# A minibinder meets an ArsR-family regulator

The target is a *Nitrosopumilus* transcriptional regulator of the ArsR family, possibly just one domain of it: MSDRESMLTEIIHKNPGLHYSEIIRVSGLKNGVLSYYLTKLESNGTIKIEREKNKTRFFTPTITHEEIRIIVFLRKETSRRILSVLSDSDGLKFKRIVEKVGKSAPTISQNLSKLIASDLVVLKLENSEKKYYLKRNSTLKKLIKKCQINNSYK

The starting binder has 66 residues: GLEDLFGEKDKELYKKFIELVKKYGGKNSELIKELLIQVLIMSDVEDEEFRKQFFKKLEKMLKKNQ

Predicted starting complex, target first:
């Protein structure tokens, strides 16, 4: 027992915050089979389920609230791209973020404001120009790095 | 605070936001803070029609949150 339990635990460990439908696709298991094993793994404390509205996300049981918050942003394409380009840079002006991410200025503006409000991005005024920086936070940096090598975020 | 991040050329945008908050703004300080951040970032969007539509939407949000 059970190669399937071990596989699912590994999937969730390597890919924190996947939705149920995403685990179906990654695992290749059918709906009823996956539901049975995820329920079993949660009941014995091997995984943690976070519920938000109509959607669930799956994590290892040691996941912290801070990590969950950051992973939720990394699972959103525009927010992920903004965090990634800022991680690779030493401060960027708004126009450079728009260029590097390749989405409309209104879209970048909306996502960037949420990242600033959530304390993941810092806005500074330098030489009368606004620059945006990744917040200095070792958990954030670590999770962005993991995200960059993990296909489940794409 | 955040108002210190408005440079000389952006002072009119800040004034416009404050006038709307005084007219329609309620007691939801978290909404007002998020909207101020949006105004601050929007000052770098060089599109006057977008700015007009942004402030129309902002006014609607403030009226709903009275």
């Amino acid at each position: 027992m059970s190669d399937r339990e071990s596989m699912l635990t590994e999937i969730i460990h390597k890919n924190p915050g996947l939705h149920y439908s995403e685990i179906i696709r990654v695992s290749g298991l059918k709906n009823g089979v996956l539901s049975y094993y995820l329920t079993k793994l949660e009941s014995n404390g091997t995984i943690k389920i976070e519920r938000e509205k109509n959607k669930t996300r799956f994590f290892t049981p040691t996941i912290t609230h801070e990590e969950i918050r950051i992973i939720v942003f990394l699972r959103k394409e525009t927010s992920r791209r903004i965090l990634s380009v800022l991680s690779d840079s030493d401060g960027l002006k708004f126009k450079r973020i728009v260029e590097k991410v390749g989405k409309s200025a209104p879209t970048i503006s909306q996502n960037l404001s949420k990242l600033i409000a959530s304390d993941l991005v810092v806005l500074k005024l330098e030489n009368s120009e606004k620059k945006y920086y990744l917040k200095r936070n070792s958990t954030l940096k670590k999770l962005i790095k993991k995200c960059q090598i993990n296909n489940s975020y794409k | 605070g955040l108002e210190d991040l408005f440079g000389e050329k952006d002072k009119e945008l800040y004034k416009k936001f404050i006038e709307l908050v005084k007219k329609y703004g309620g007691k939801n300080s978290e909404l007002i803070k998020e909207l101020l951040i949006q105004v601050l970032i929007m000052s770098d969007v060089e599109d006057e029609e977008f700015r007009k539509q942004f402030f129309k939407k902002l006014e609607k949000m403030l009226k709903k949150n009275q």

The site spans a helical stretch of the target, including A105, P106, S109, L112, S113, I116 and A117, along with nearby helix residue F94 and strands carrying L123, K124, L125, K130 and Y132. The binder presents mainly its second helix, with additions from its loops and other helices.

Every structure and binding outcome here comes from prediction, not measurement. Each candidate adds a few swaps to the incumbent, the best design so far, and is compared with it.

## Helix 2 and the surrounding contacts

Are L5A, I41S and E46I likely to hurt the interaction? Yes, predicted binding falls sharply. In the starting design, binder I41 nestles among target F94, S109, L112, S113 and Y132, while L5 rests on target L123 and E46 forms a salt bridge with target K95. The candidate cannot be placed reliably, so its new contacts are unknown. It gives up two hydrophobic side chains and a charge pair, and any of those losses could matter.

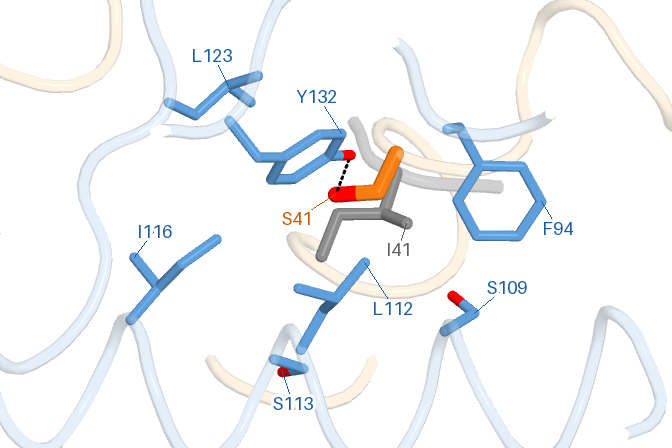
Binder swap I41S near target F94, L112 and Y132, with the old side chain gray, the new one orange and target residues blue. In every panel, a dashed line is a polar contact in that particular model; a bond that most other predictions lack is treated as absent in the text.

Can we order L5M with D44V without worrying about losing binding? No, binding likely drops a long way. Binder D44, on helix 2, lies against target F94 and pairs with target K130. Valine cannot make that salt bridge, and methionine is a floppier partner for target L123 than L5 is. With no trustworthy model of the complex, both explanations remain guesses.

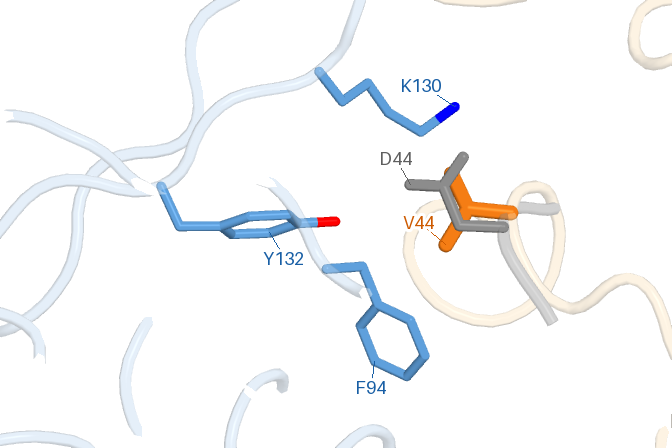
D44V laid onto the earlier design's pose, beside target F94, K130 and Y132.

After D10R and I41M, how well does this binder bind? Probably far less well than before. Binder D10, on helix 1, also pairs with target K130, so arginine puts like charges together. Methionine keeps position 41 hydrophobic but is longer and unbranched. Repulsion or poor fit could be responsible, though the prediction never settles on an arrangement.

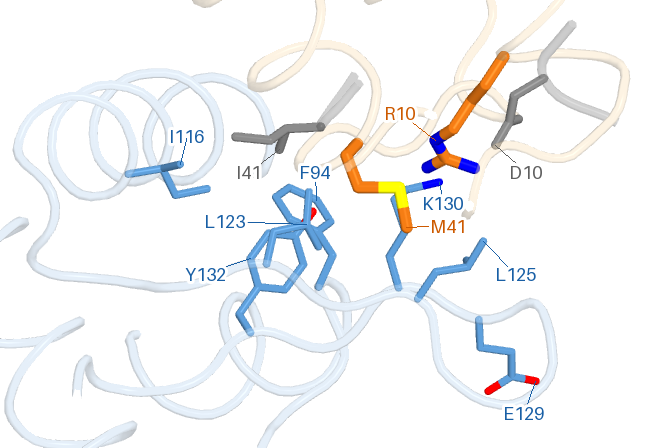
I41M and D10R laid onto the earlier design's pose, with target residues including F94, K130 and Y132.

Quick sanity check on L5Y plus I41P: gain, loss, or wash? A large predicted loss, with no dependable placement on the target. Proline lacks the backbone NH that a helix needs, so it may distort helix 2 right where I41 meets the target's pocket. Tyrosine also brings a bulky ring to the loop position facing target L123.

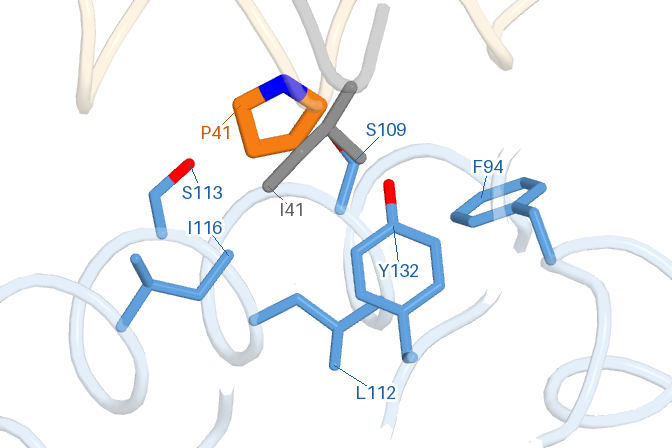
I41P among target F94, S109, L112, S113, I116 and Y132.

Is the Q38L, D44E, F50L version a better binder than the incumbent? No, they are predicted to be on par. Binder L38 keeps glutamine's contact with target S113 and adds S109. On helix 3, L50 meets target P106 just as phenylalanine does. E44 still lies against target F94 and K130 but loses the salt bridge, suggesting that this pairing is dispensable or that the other swaps compensate. The starting design remains the incumbent.

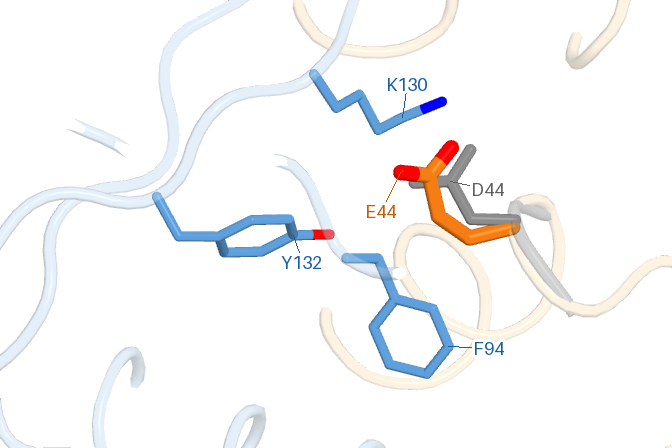
D44E beside target F94, K130 and Y132.

Is this binder improved by Q38Y and I41H? It appears not; predicted binding worsens greatly. Tyrosine replaces the glutamine over target S113, and histidine puts a polar ring where isoleucine meets target F94, L112 and Y132. Crowding or a buried polar group could explain the result, but the modelled complex is too uncertain to tell.

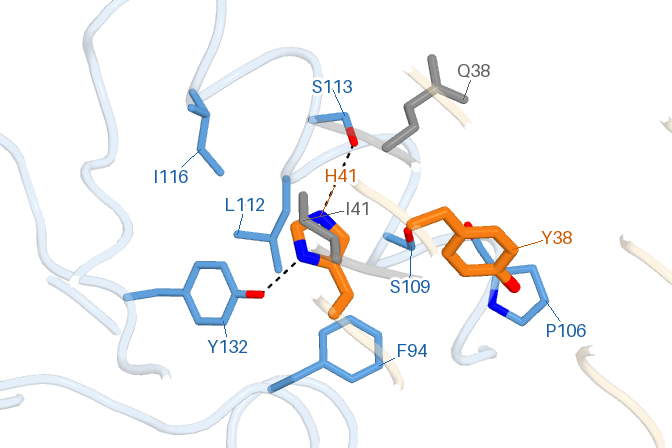
I41H and Q38Y near target residues including F94, S109, L112 and S113.

## Along helix 2 and into the next loop

Should we expect E34K and V45L to hurt the interaction? Yes, they likely do. Binder E34, on helix 2, only grazes target S113 and K114, and K34 retains just the brush with S113. In the loop, L45 touches the same target residues as valine, F94 and A105. The contacts say little about the cause, though a positive charge near target K114 or leucine's different shape might be unfavorable.

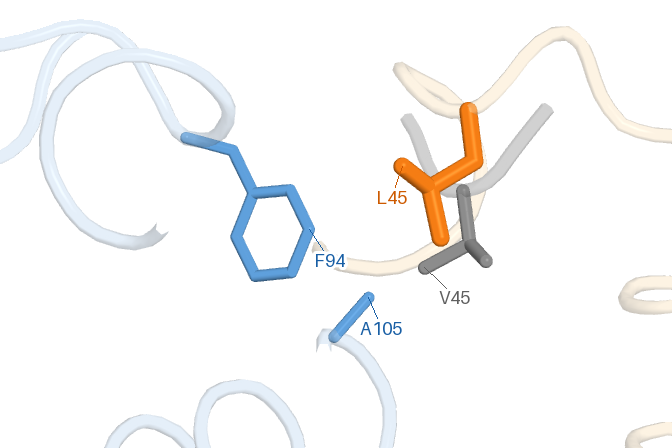
V45L beside target F94 and A105.

Is it safe to order M42A with V45I? Yes, predicted binding improves, and this candidate becomes the incumbent. Binder I45 keeps the contacts with target F94 and A105. Like valine and unlike leucine, it branches right next to the backbone, so it may add hydrophobic surface while preserving the fit. Binder M42 has no consistent target contact, whereas A42 lightly brushes target S109. Either swap could supply the gain.

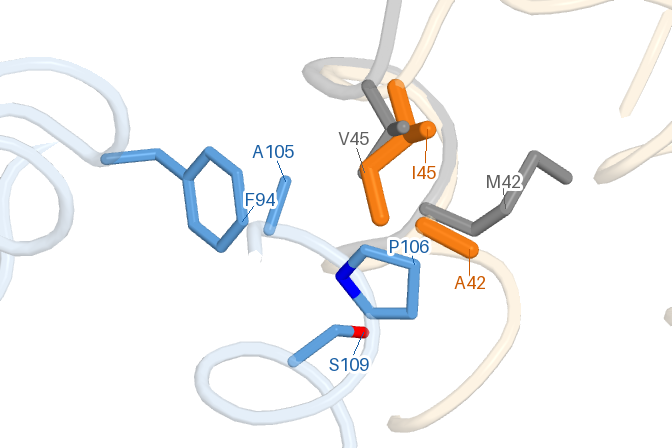
V45I and M42A near target F94, A105, P106 and S109.

How well does the binder bind after I41V, R51H and E59D? Probably better than before, so all three swaps carry forward into a new incumbent. In the previous one, binder I41 reaches target F94, S109, L112, S113, I116 and Y132. Valine keeps these except S113 and I116. Positions 51 and 59, on helix 3, have no lasting target contact before or after. A smaller branched side chain may seat more comfortably, but indirect effects from helix 3 cannot be excluded.

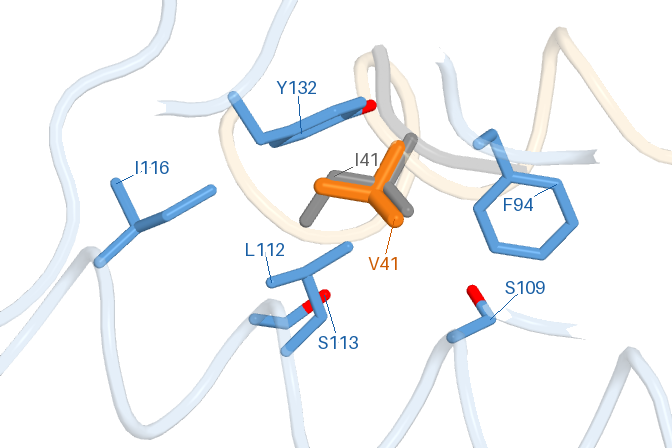
I41V among target F94, S109, L112, S113, I116 and Y132.

Gain, loss, or wash for S43A with K64E? A predicted wash, and the incumbent stays. Binder S43, on helix 2, hydrogen-bonds to target K130, while alanine has no hydroxyl and merely skims the lysine. Position 64, on helix 3, stays clear of the target with either charge. That hydrogen bond seems expendable here, perhaps because other binder residues also engage K130.

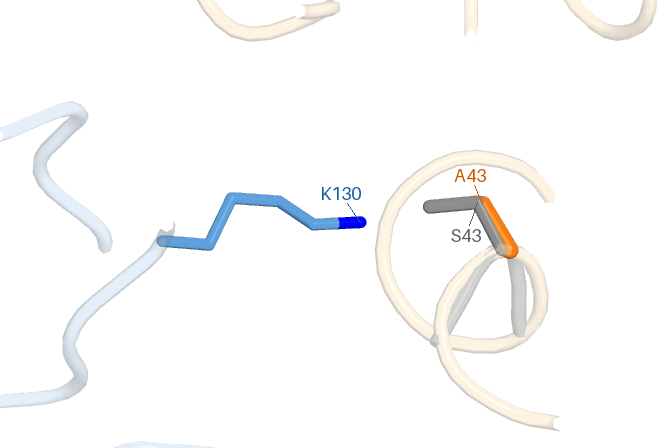
S43A beside target K130.

## The flanking helices and the target's strands

Does the D10E, F50Y, M61I version outdo the incumbent? No, the two are expected to bind about equally. Binder E10 keeps the negative charge, but the salt bridge with target K130 fades to a glancing contact. Y50 rests on target P106 as phenylalanine does, a common pairing of aromatic ring and proline. Position 61, on helix 3, makes no regular target contact either way.

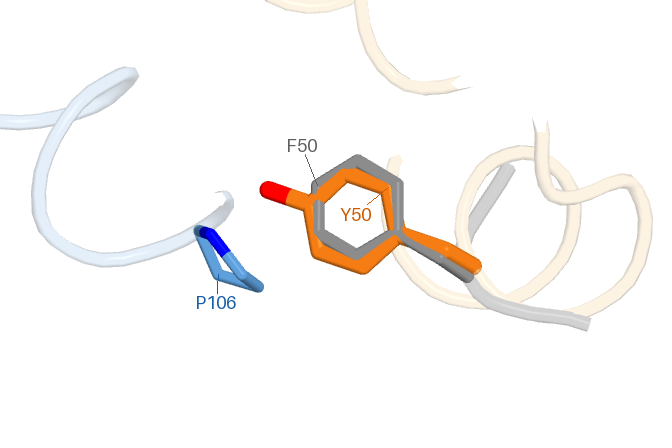
F50Y beside target P106.

Do L5F, D10E and I37V improve this binder? It appears not; modelled binding is much worse. Binder L5 lies against target L123 and K124 in the incumbent, but F5 leaves both and only grazes S128. On helix 2, I37 covers target S113, I116 and A117, whereas V37 keeps only I116. Binder L40 also loses its side-chain contact with target K130. E10 does form the salt bridge this time, so the lost packing is the likelier explanation.

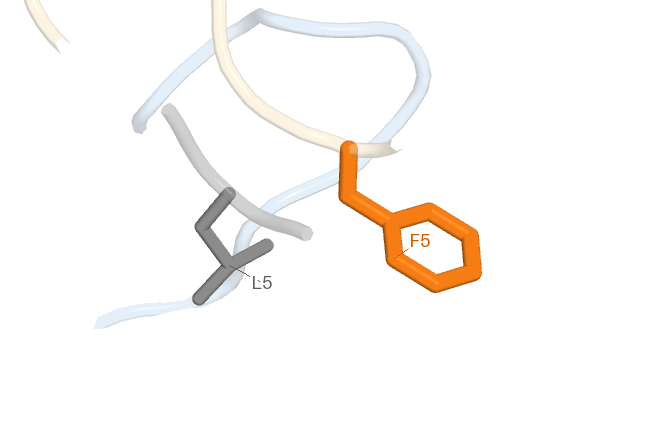
L5F, with the old binder laid onto the new pose and no target residue close enough to be drawn.

Are G7L and V41L likely to weaken the interaction? Yes, the prediction is weaker binding. In the binder's opening loop, L7 turns glycine's faint touch on target L125 into firm contact with L125 and S128. L41 keeps target L112 and Y132 and gains S113, but loses F94 and S109. Elsewhere, binder L5 leaves target K124, and target K130 loses both its salt bridge to D10 and its packing against L40. The added bulk at either position may be nudging the binder out of register.

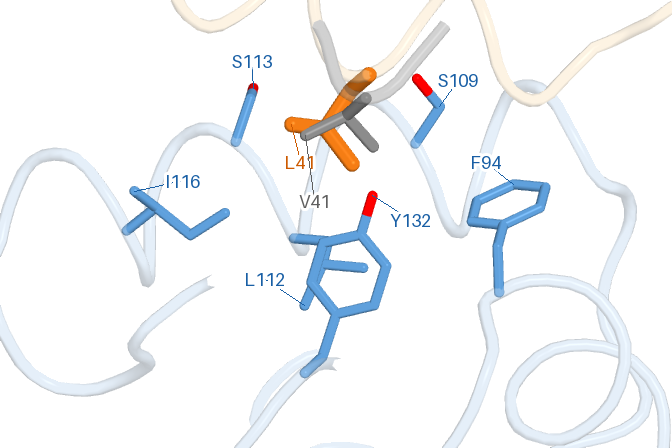
V41L among target F94, S109, L112, S113, I116 and Y132.

Can we order K11M with Q38K and keep our binding? Yes, predicted binding holds steady, though it does not displace the incumbent. Binder position 11, on helix 1, has no stable target contact with either residue. By now Q38 only brushes target S113, and lysine does the same, so this edge seems to have room for a charge. Binder V41 picks up contact with S113 without an evident benefit.

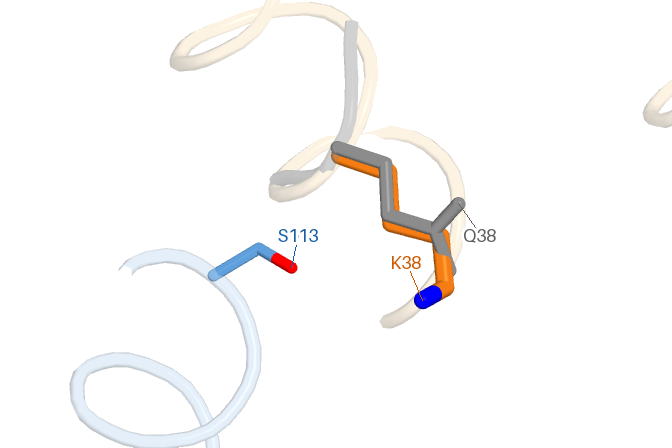
Q38K beside target S113.

After G7T, E8K and F50Y, how well does it bind? Probably about as well as before. Binder T7 skims target S128 and K130 as well as the L125 that glycine brushes, but settles against none of them. Position 8, on helix 1, stays off the target, and Y50 preserves the contact with target P106. Such light additions appear to count for little.

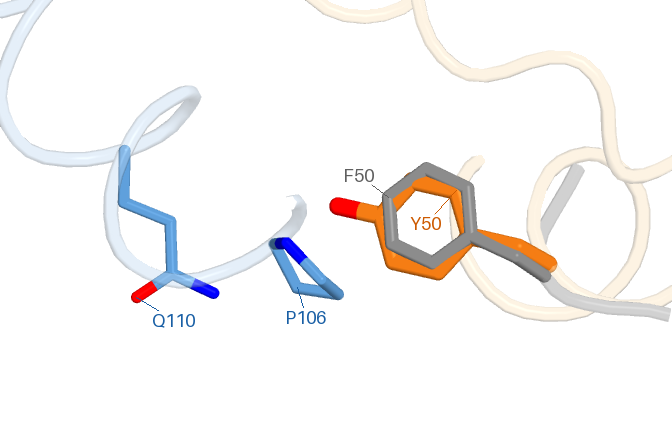
F50Y near target P106 and Q110.

And E8K with F50Y, leaving G7 in place: gain, loss, or wash? A wash in the prediction, so the incumbent stands. Binder K8 again makes no sustained contact, Y50 sits on target P106, and V41 gains target S113. Since this differs from the previous candidate only at position 7, G7T seems roughly neutral in this setting.

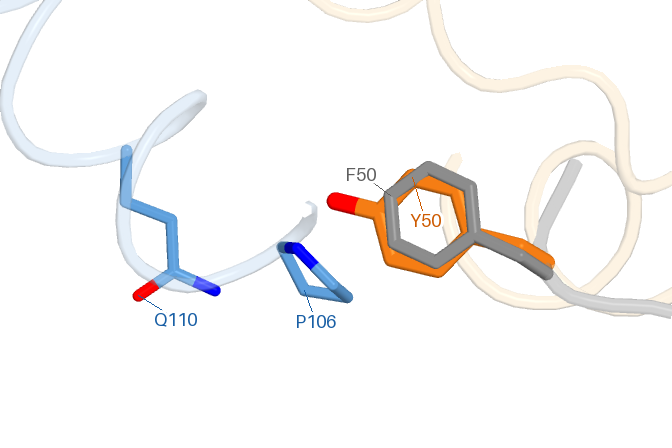
F50Y with target P106 and Q110.

## Around target K130

Is the D10Q, L40A, F50M version the better binder? No, it is predicted to be far poorer. Binder L40, on helix 2, lies across target L123 and K130. Alanine keeps the backbone hydrogen bond to K130 but loses both side-chain contacts. Neutral Q10 gives up the salt bridge, and L5 slips off target K124, while M50 still meets target P106. The earlier D10E candidate that lost this bridge held level, which points toward L40A, although removing the charge altogether may also matter.

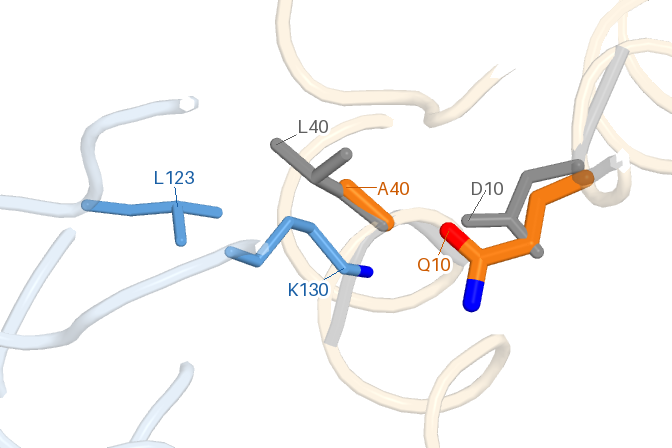
L40A and D10Q beside target L123 and K130.

Is the binder improved by Q38E, S43A and D44A? It appears not; computed binding worsens drastically, and no credible docked arrangement emerges. Binder Q38 has only a slight contact with target S113. The alanines, however, remove both the S43 hydrogen bond and the D44 salt bridge to target K130, and shrink the side chain facing target F94. Each bond has been lost separately without predicted harm, so the combined loss, the missing acid at 44 or the new charge at 38 may be responsible.

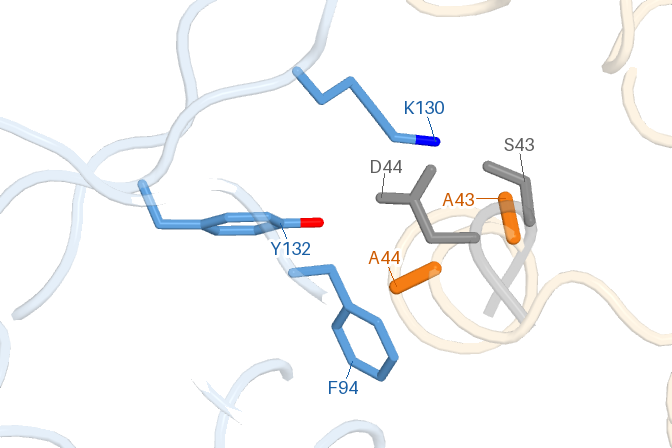
D44A and S43A laid onto the earlier design's pose, beside target F94, K130 and Y132.

## What this target wants

The best design overall carries I41V, M42A, V45I, R51H and E59D. It is predicted to bind far better than the starting design, with a confidently modelled interface.

Its sequence is: GLEDLFGEKDKELYKKFIELVKKYGGKNSELIKELLIQVLVASDIEDEEFHKQFFKKLDKMLKKNQ

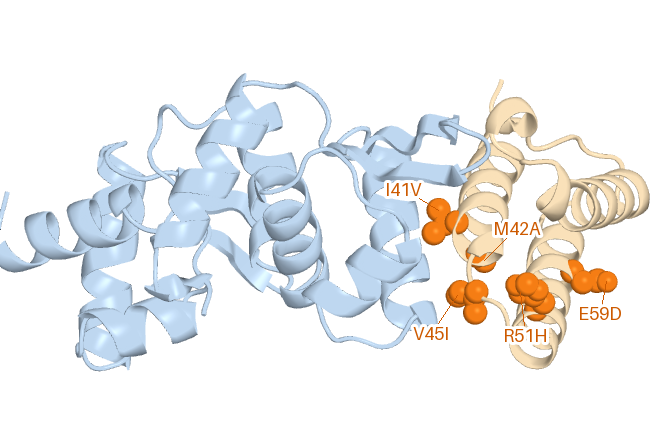
The whole final complex, with the target pale blue, the binder pale orange and side chains that differ from the start as orange spheres.

Because the swaps come in groups, lessons about single positions are inferences. The predictions favor a compact, branched hydrophobic residue at binder 41, valine in the best design, facing target F94, S109, L112 and Y132. Around it they favor isoleucine at 45 against target F94 and A105, isoleucine at 37 over target S113, I116 and A117, and leucines at 5 and 40 on target L123.

Near target K130, they favor acidic residues at binder 10 and 44. The serine at 43 adds a hydrogen bond but appears optional. Binder 50 accepts phenylalanine, tyrosine or leucine against target P106, and binder 38 tolerates glutamine, leucine or lysine.

The predictions argue against polar, longer or helix-breaking residues at 41, against replacing L5, and against trimming I37 or L40. They also discourage removing the negative charges beside target K130, or placing a positive one there.